# An antibody Fv against the nucleoid-associated protein Synpcc7942_0464

The surface covered by this antibody combines a glycine-rich loop, a short helical turn with the loop after it, and one face of a longer helix. It belongs to Synpcc7942_0464, a nucleoid-associated protein from Synechococcus elongatus.

Target sequence: MAGKGFGFSLGKMKELADAFKKAQQVQEGAKQVQEDLNNMEIEGQAQGGLVKVWVSGNQEPLRAEIAPEALNEGAEVLSELVAAAMKDAYQKSTAAMKEKMEALTAGLGIPGL

Starting Fv: VH: EVQLVQSGAEVKKPGASVKVSCKASGYTFTDHLMYWVRQAPGQGLEWIGEIKTRSGETNFNEKFKSRATLTVDTSTSTAYLELSSLRSEDTAVYYCARGLGLNYWGQGTLVTVSS VL: DIQMTQSPSSLSASVGDRVTITCKASQNILKLLAWFQQKPGKAPKGLIYSASKLQSGVPSRFSGSGSGTDFTLTISSLQPEDFATYYCQQSYSSPATFGQGTKVEIK

Backbone model:
């Protein structure tokens, strides 16, 4: 009697438990990805490394380097080189984030996410 | 007065190497990049590579990376391009140019590759 | 690599004409674009840097504009000494690349 009544609702309980477990796995995986990205140092460059900028995998600015050869091209050129290095760092950080998220969703077997 | 004076014209056979010099004057040599550009007869400008004159660090057009060498001698304020394994399609005028704006150019060095 | 495409490849014009040459980059290069003039048998001469800034000693009839992917060189009133080939060049990334050139000829 108890087994039969329990058996009729067991399939729905299992579906709910599976959905909750998947949600927890996504949450824990997302936290790990965030930590991994925070620990990365990603170098962006302008024009052969005349200006270099480093950001984390989450695009937090870390440091910059300006070569002596960049200092004598004028303020306008140097400003454009800084912007270019920042753009390169941003693009690389965005690519790293995408790669980590794709690895996460593939490892969890989440269809159509 | 900024000047870039290049070495004279060269005639080479296929498979040989050439070394073009570019002597700079009128500025602090190590304050600016040096670029190398070439122009085949009747053609446009083609980037070869660049060198940071202070550190000697280089960056190349991939087309030339296996055959081109850029060097500097800071004691003589001279930059050098060496191109090896020459072919007839390497016949061109080779230019050095200073800085990101490329506002100072050498007079050019004609390199002719023929059998 | 970043491709630089100039238009037109050649044009015929008369002294006093307004001439416009365009340069299109295959991706955003901000304002890291320069314009050069080259006369036959001569080394190129810089005209414009940072898309719109005149090089020292360049006549004010030359002007540049644009940012991102679309750039323009304008000669407001063509002079006899302006018949030449014009090139754009990006310095945003390595390798630096040039447009194929625009030849400005006497009509």
């Amino acid at each position: 009697m108890a087994g039969k009544g329990f058996g009729f609702s067991l399939g729905k309980m299992k579906e709910l438990a599976d959905a909750f477990k998947k949600a927890q796995q996504v949450q824990e995986g997302a936290k790990q990805v965030q930590e991994d990205l925070n620990n990365m140092e990603i170098e962006g460059q302008a024009q052969g490394g005349l200006v270099k900028v480093w950001v984390s995998g989450n695009q937090e600015p870390l440091r910059a380097e300006i070569a002596p050869e960049a200092l004598n091209e004028g303020a306008e050129v140097l400003s454009e080189l800084v912007a270019a290095a920042m753009k390169d760092a941003y693009q690389k950080s965005t690519a790293a984030m995408k790669e980590k998220m794709e690895a996460l969703t593939a490892g969890l077997g989440i269809p159509g996410l | 007065e900024v000047q870039l004076v290049q070495s004279g014209a060269e005639v080479k056979k296929p498979g040989a190497s050439v070394k073009v010099s570019c002597k700079a004057s009128g500025y602090t040599f190590t304050d600016h990049l040096m670029y190398w550009v070439r122009q085949a007869p009747g053609q446009g400008l083609e980037w070869i590579g660049e060198i940071k004159t202070r550190s000697g660090e280089t960056n190349f057009n991939e087309k030339f990376k296996s055959r081109a060498t850029l060097t500097v001698d800071t004691s003589t304020s001279t930059a050098y391009l060496e191109l090896s394994s020459l072919r007839s399609e390497d016949t061109a005028v080779y230019y050095c140019a200073r800085g990101l704006g490329l506002n100072y150019w050498g007079q050019g060095t004609l390199v002719t590759v023929s059998s | 690599d970043i491709q630089m495409t100039q238009s037109p490849s050649s044009l015929s014009a008369s002294v006093g004409d307004r001439v416009t040459i365009t340069c299109k980059a295959s991706q955003n290069i901000l304002k890291l674009l320069a314009w050069f003039q080259q006369k036959p048998g001569k080394a190129p001469k810089g005209l414009i840097y940072s898309a719109s800034k005149l090089q020292s000693g360049v006549p004010s009839r030359f002007s540049g504009s644009g940012s991102g992917t679309d750039f323009t060189l304008t000669i407001s009133s063509l002079q006899p000494e302006d018949f030449a080939t014009y090139y754009c060049q990006q310095s945003y990334s390595s390798p630096a690349t040039f447009g194929q050139g625009t030849k400005v000829e006497i009509k």

Numbering runs sequentially along each chain, without an antibody numbering scheme. The heavy chain meets the target's Gln47–Leu50 and Pro68–Glu73 stretches, while the light chain lies along the helix from Val77 to Lys87. All structures here are computed, and the effect of each substitution is inferred from predictions rather than measured. Each step is compared with the parent sequence, the best design up to that point.

## The helical face

Step 1, light-chain S50I, is predicted to be beneficial. Ser50 in CDR-L2 only grazes the target's Glu76 and Val77, whereas isoleucine packs against both and against Glu80. The larger nonpolar side chain probably helps by covering Val77 and the aliphatic stems of the glutamates, even though backbone hydrogen bonds to the target's Glu73 and Glu80 are lost. Ile50 joins the parent sequence.

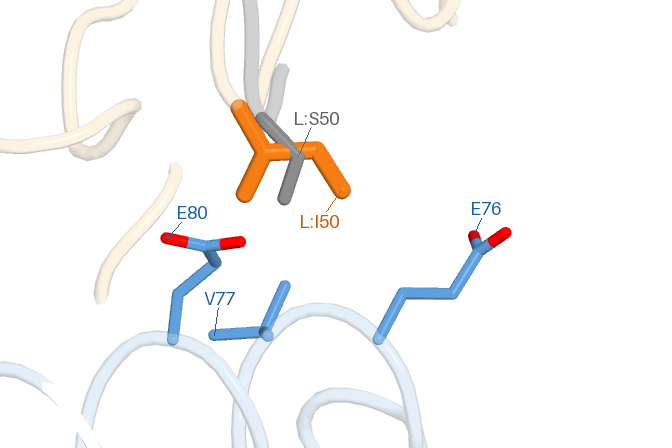
Light-chain S50I beside target Glu76, Val77 and Glu80, with the old side chain gray, the new one orange and target residues blue. Dashes in these pictures mark polar contacts in a single prediction; the text goes by what most predictions agree on, which may be fewer bonds.

In step 2, light-chain K31T/Y92R is computed to be neutral. Thr31 in CDR-L1 keeps the lysine's packing on target Glu80 and adds hydrogen bonds to it. Arg92 in CDR-L3 retains the backbone bond to target Gln47 and the packing on Ala84, but trades contact with Lys87 for a hydrogen bond to Gln91. Heavy-chain Asp31 loses its bond to target Asn72. Gains and losses may cancel, and the parent stands.

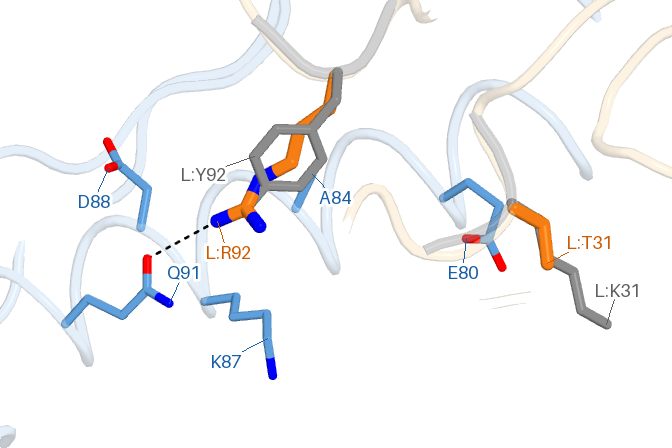
Light-chain K31T/Y92R with target Glu80, Ala84, Lys87 and Gln91.

## The loops and the rim

Step 3 introduces heavy-chain Y35S/K52Y and leaves predicted binding about the same. Serine in CDR-H1 gives up the hydrogen bond from Tyr35 to target Gln47. In CDR-H2, Tyr52 bonds to the target loop's backbone and packs on Leu50 and Glu69, much as lysine does, while also covering Gly49. One change could be offsetting the other, and neither is kept.

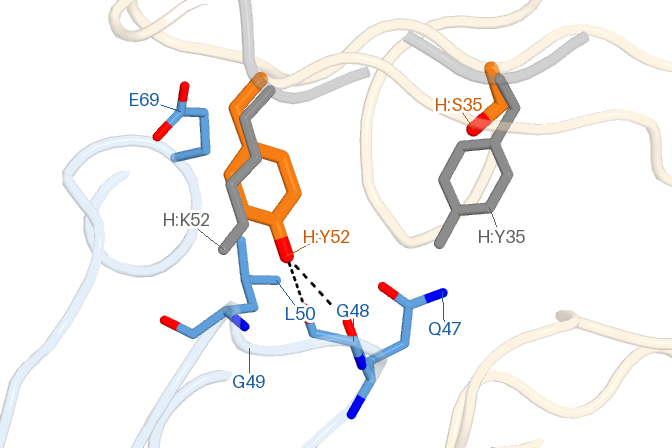
Heavy-chain Y35S/K52Y with target Gln47, Gly48, Gly49, Leu50 and Glu69.

Heavy-chain R54K with light-chain S93T, step 4, is predicted to be strongly deleterious and is discarded. In the parent, heavy-chain Arg54 rests on target Pro68 and bonds through its backbone to Glu69, while light-chain Ser93 just brushes Gln47. The variant cannot be placed reliably on the target, so contacts cannot explain why such conservative changes cost so much.

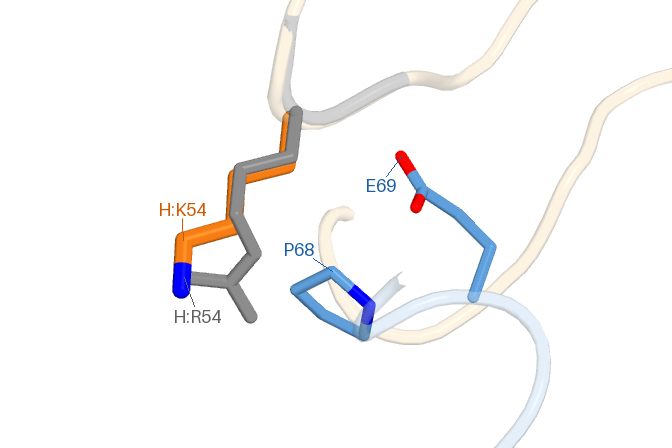
Heavy-chain R54K near target Pro68 and Glu69, with the variant superimposed on the parent's pose.

Step 5 takes light-chain Y92R alone, with a neutral predicted effect. Arginine again reaches target Gln91 and leaves Lys87, preserving the backbone bond to Gln47. A polar contact seems to replace aromatic packing at about equal value, so Tyr92 stays.

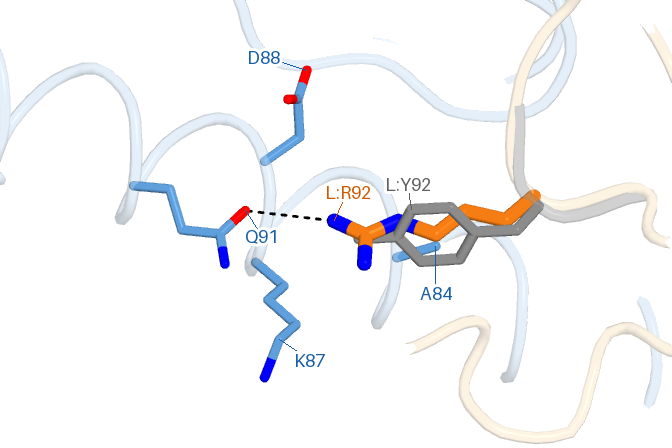
Light-chain Y92R with target Ala84, Lys87 and Gln91.

Predicted binding is also essentially unchanged by heavy-chain H32S in step 6. His32 in CDR-H1 packs on target Asn72 and hydrogen-bonds to Glu73, whereas serine makes only glancing contacts. New backbone bonds from heavy-chain Asp31 to Asn72, and from heavy-chain Ser55 to Glu69, may compensate. The parent keeps histidine.

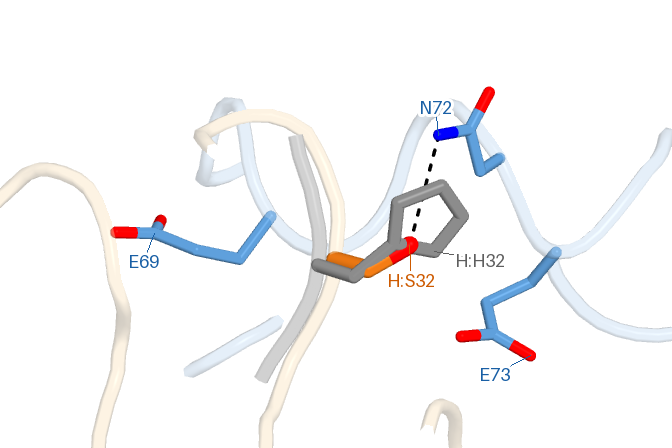
Heavy-chain H32S with target Glu69, Asn72 and Glu73.

## The center of the interface

Step 7 pairs heavy-chain L100V with light-chain L32V, and predicted binding is weaker. Leu100 in CDR-H3 spans the target's Gln47, Leu50, Glu73, Val77 and Leu81; valine reaches only Glu73 and Val77. Light-chain Val32 still touches Glu80 but also loses Leu81. Shortening both side chains probably leaves this hydrophobic patch underfilled, although their separate costs are unknown. Both leucines remain.

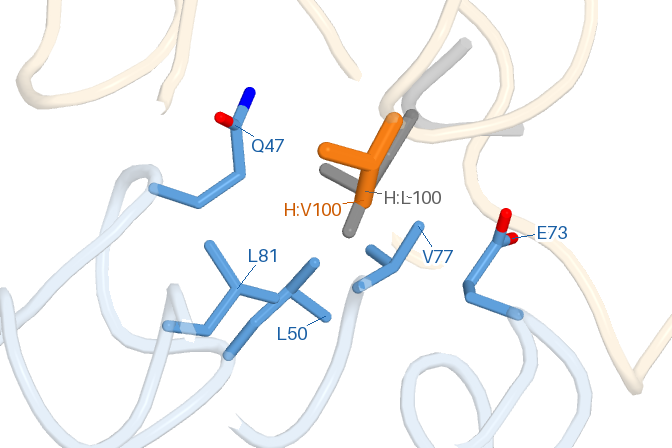
Heavy-chain L100V with target Gln47, Leu50, Glu73, Val77 and Leu81.

In step 8, heavy-chain G101Y with light-chain K31Y is computed to be unfavorable. Heavy-chain Gly101 lies lightly against target Glu73, and tyrosine there adds packing on Val77. Light-chain Tyr31 packs on Glu80 as lysine does. The contacts do not clearly explain the decline; crowding in CDR-H3 and the loss of positive charge beside a glutamate are both possible. The pair is dropped.

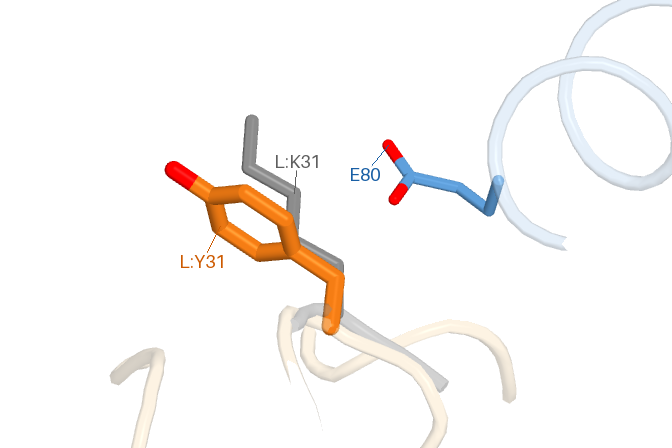
Light-chain K31Y beside target Glu80.

## Around the glycine-rich loop

Light-chain Y92R/S94T, step 9, is predicted to be beneficial. Arg92 bonds to target Gln91 and gives up the tyrosine's packing on Ala84 and Lys87. Thr94 loses the serine's hydrogen bond to the Gly48 backbone and sits loosely against Gln47 and Gly48. Backbone bonds return from heavy-chain Leu100 to Glu73 and from light-chain Lys31 to Glu80. Since Y92R alone is neutral, the gain probably comes from Thr94 or the combination, perhaps through a small shift in seating. Both enter the parent sequence.

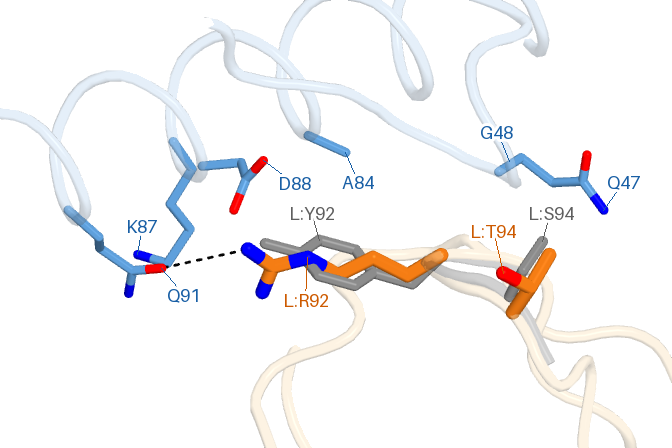
Light-chain Y92R/S94T with target Gln47, Gly48, Ala84, Lys87 and Gln91.

With heavy-chain K52F/L102N in step 10, predicted binding is stronger. Phe52 sacrifices the lysine's hydrogen bond to target Gly48, but extends its packing from Leu50 and Glu69 to Gly49 and Ala67. A flat ring plausibly suits a surface of glycine and small nonpolar groups. Position 102 in CDR-H3 makes no lasting target contact as either residue, but could act indirectly, so the credit cannot be divided. Both are carried forward.

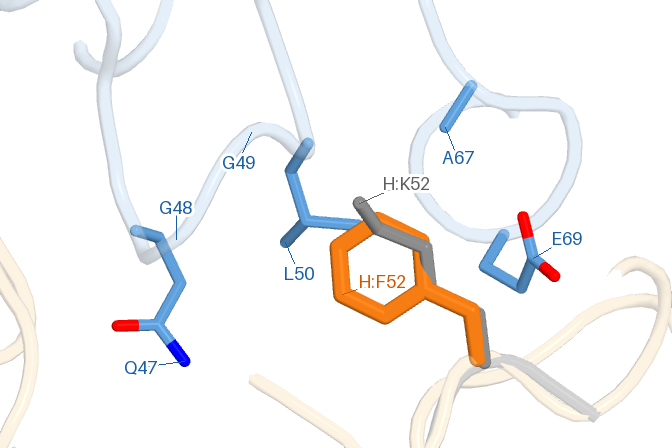
Heavy-chain K52F with target Gly48, Gly49, Leu50, Ala67 and Glu69.

Step 11, light-chain R92K, is computed to be neutral. Lysine keeps the backbone bond to target Gln47 but loses the bond to Gln91, which suggests that the latter contributes little. Arginine is retained.

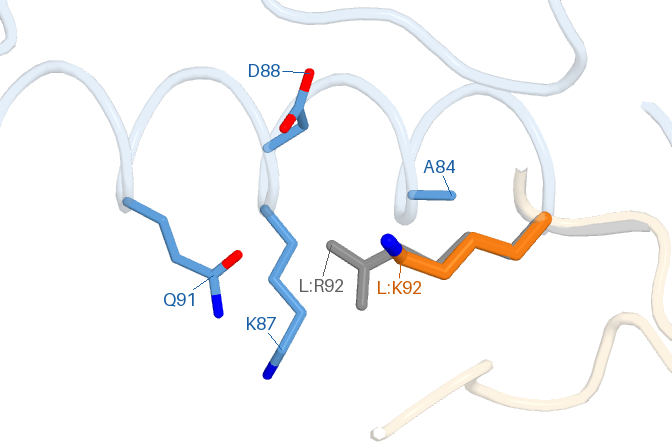
Light-chain R92K with target Ala84, Lys87, Asp88 and Gln91.

Step 12 combines heavy-chain L33V with light-chain S93P, and predicted binding is much weaker. Val33 in CDR-H1 keeps target Leu50 but exchanges Gln47 for Glu69, and Pro93 loses the serine's slight touch on Gln47. Gln47 also loses its hydrogen bond from heavy-chain Glu50 and its packing against light-chain Thr94. Proline restricts the backbone and may distort CDR-L3, loosening the site around this glutamine. The parent is unchanged.

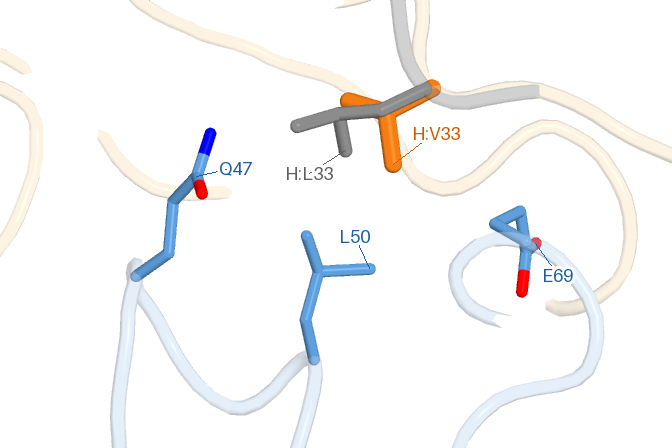
Heavy-chain L33V with target Gln47, Leu50 and Glu69.

Heavy-chain R54V, step 13, makes no appreciable predicted difference and is not adopted. Valine preserves the contact with target Pro68 and the backbone bond to Glu69, and adds packing on Glu69. Arginine's charge thus appears dispensable, which casts some suspicion on light-chain S93T in step 4.

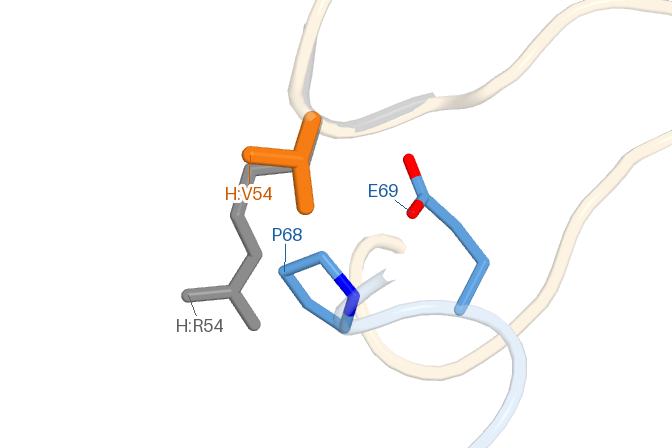
Heavy-chain R54V with target Pro68 and Glu69.

In step 14, heavy-chain Y35F with light-chain A96G is predicted to be neutral. Heavy-chain Phe35 lacks the hydroxyl that bonds to target Gln47, and Gly96 in CDR-L3 loses alanine's marginal contact with the same residue. As in step 3, the Tyr35 bond seems expendable, perhaps because heavy-chain Glu50 still engages Gln47. Neither substitution is kept.

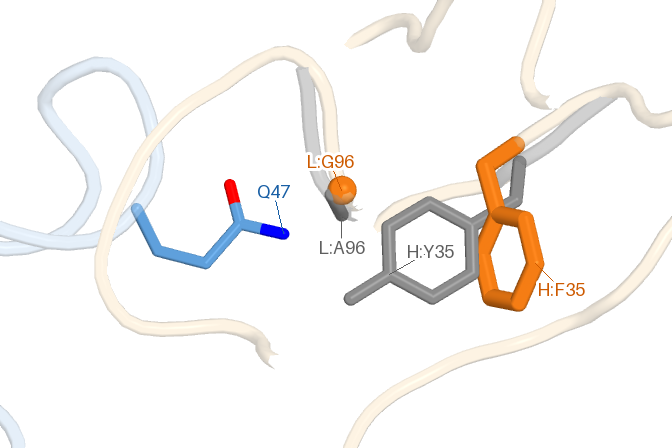
Heavy-chain Y35F and light-chain A96G around target Gln47.

Step 15 makes heavy-chain L33V by itself, and the computed effect is neutral. Valine again shifts from target Gln47 toward Glu69, and light-chain Thr94 again loses its packing, but the heavy-chain Glu50 bond survives. The large loss in step 12 therefore points to light-chain S93P, alone or together with valine. Leu33 stays.

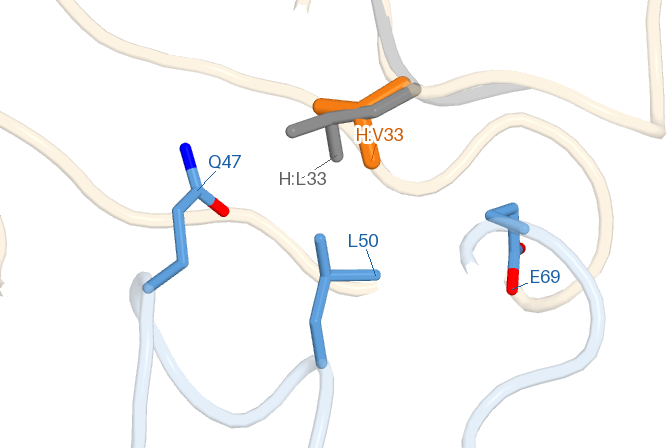
Heavy-chain L33V with target Gln47, Leu50 and Glu69.

## The edges of the interface

Light-chain Y49W/K53W, step 16, is predicted to be deleterious. Trp49, a framework residue, packs on target Val77 as tyrosine does. In CDR-L2, Trp53 loses both the packing and the salt bridge that lysine makes with Glu76, while heavy-chain Leu100 slips off Leu81. The missing charge pair is a likely cause, though the bulkier Trp49 may contribute. The parent stands.

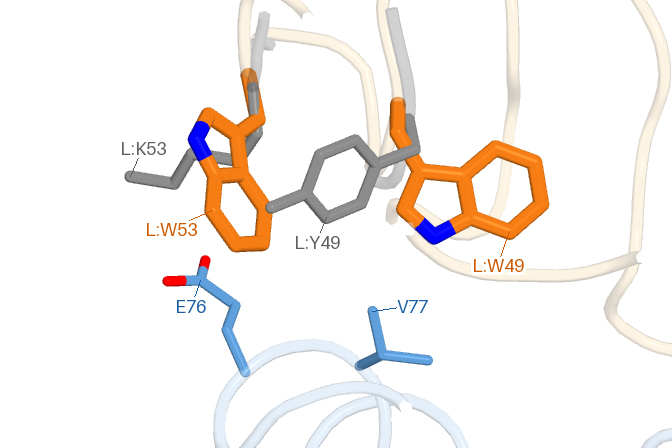
Light-chain Y49W/K53W with target Glu76 and Val77.

For step 17, heavy-chain F52K with light-chain R92F, predicted binding is weaker. Heavy-chain Lys52 regains hydrogen bonds to the target loop's backbone but loses the packing on Gly49 and Ala67. Light-chain Phe92 exchanges the Gln91 bond for contact with Ala84 and Lys87. The result fits a preference for a ring at heavy-chain 52 without isolating it, and both changes are discarded.

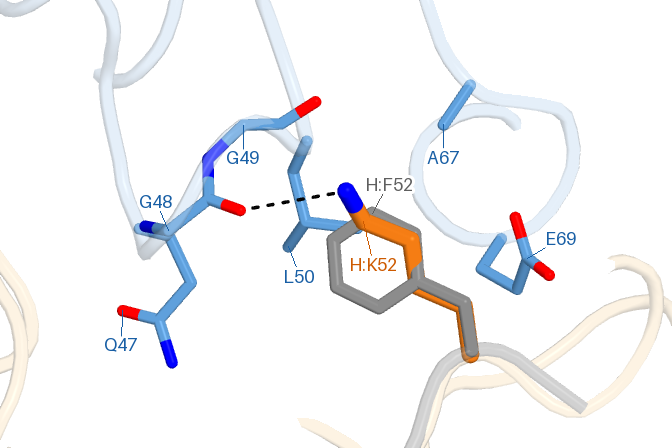
Heavy-chain F52K with target Gly48, Gly49, Leu50, Ala67 and Glu69.

Step 18, light-chain L30R/Y49L, is computed to be unfavorable. Arg30 in CDR-L1 keeps target Ala83 and Ala84 and reaches Lys87, bringing like charges together, while Leu49 largely loses hold of Val77. Light-chain Arg92 trades Gln91 for new contacts, including a salt bridge to Asp88, which apparently do not compensate. Repulsion or poorer coverage of Val77 could account for the decline, and the pair is not retained.

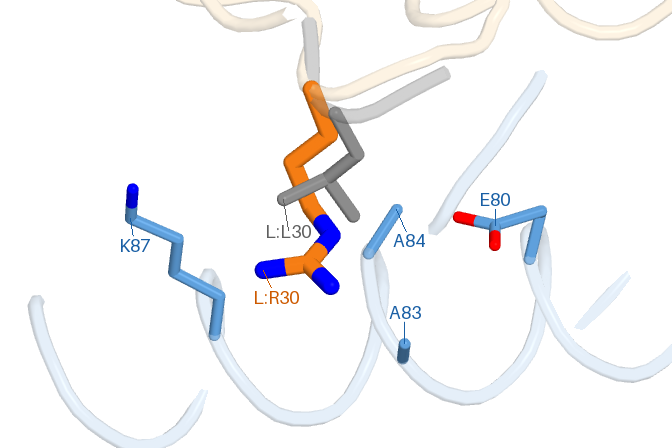
Light-chain L30R with target Glu80, Ala83, Ala84 and Lys87.

## The resulting interface

The best design is the one from step 10, carrying light-chain S50I/Y92R/S94T and heavy-chain K52F/L102N. Its interface is modelled with confidence, and its predicted binding is much stronger than that of the starting Fv.

Best design: VH: EVQLVQSGAEVKKPGASVKVSCKASGYTFTDHLMYWVRQAPGQGLEWIGEIFTRSGETNFNEKFKSRATLTVDTSTSTAYLELSSLRSEDTAVYYCARGLGNNYWGQGTLVTVSS VL: DIQMTQSPSSLSASVGDRVTITCKASQNILKLLAWFQQKPGKAPKGLIYIASKLQSGVPSRFSGSGSGTDFTLTISSLQPEDFATYYCQQSRSTPATFGQGTKVEIK

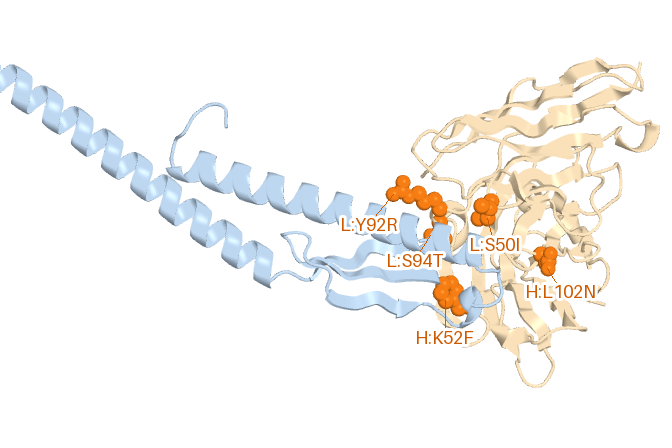
The whole final complex, with the target pale blue, the binder pale orange and side chains that differ from the start as orange spheres.

The predictions favor nonpolar coverage of the target's Leu50, Val77 and Leu81, supplied by heavy-chain Leu100 and light-chain Leu32, Tyr49 and Ile50. The clearest single gain comes from isoleucine at light-chain 50. Evidence from paired substitutions supports phenylalanine at heavy-chain 52 over Gly49 and Ala67, threonine at light-chain 94 beside Gln47, and lysine at light-chain 53 opposite Glu76. Heavy-chain Glu50 provides a hydrogen bond to Gln47 that appears worth preserving. Heavy-chain 32, 33, 35 and 54 and light-chain 92 tolerate some variation.

The predictions disfavor shortening the central leucines together, placing tyrosines at both heavy-chain 101 and light-chain 31, and changing light-chain Tyr49 along with either Leu30 or Lys53. Light-chain Ser93 deserves particular caution: it hardly contacts the target, yet both of the largest predicted losses involve replacing it.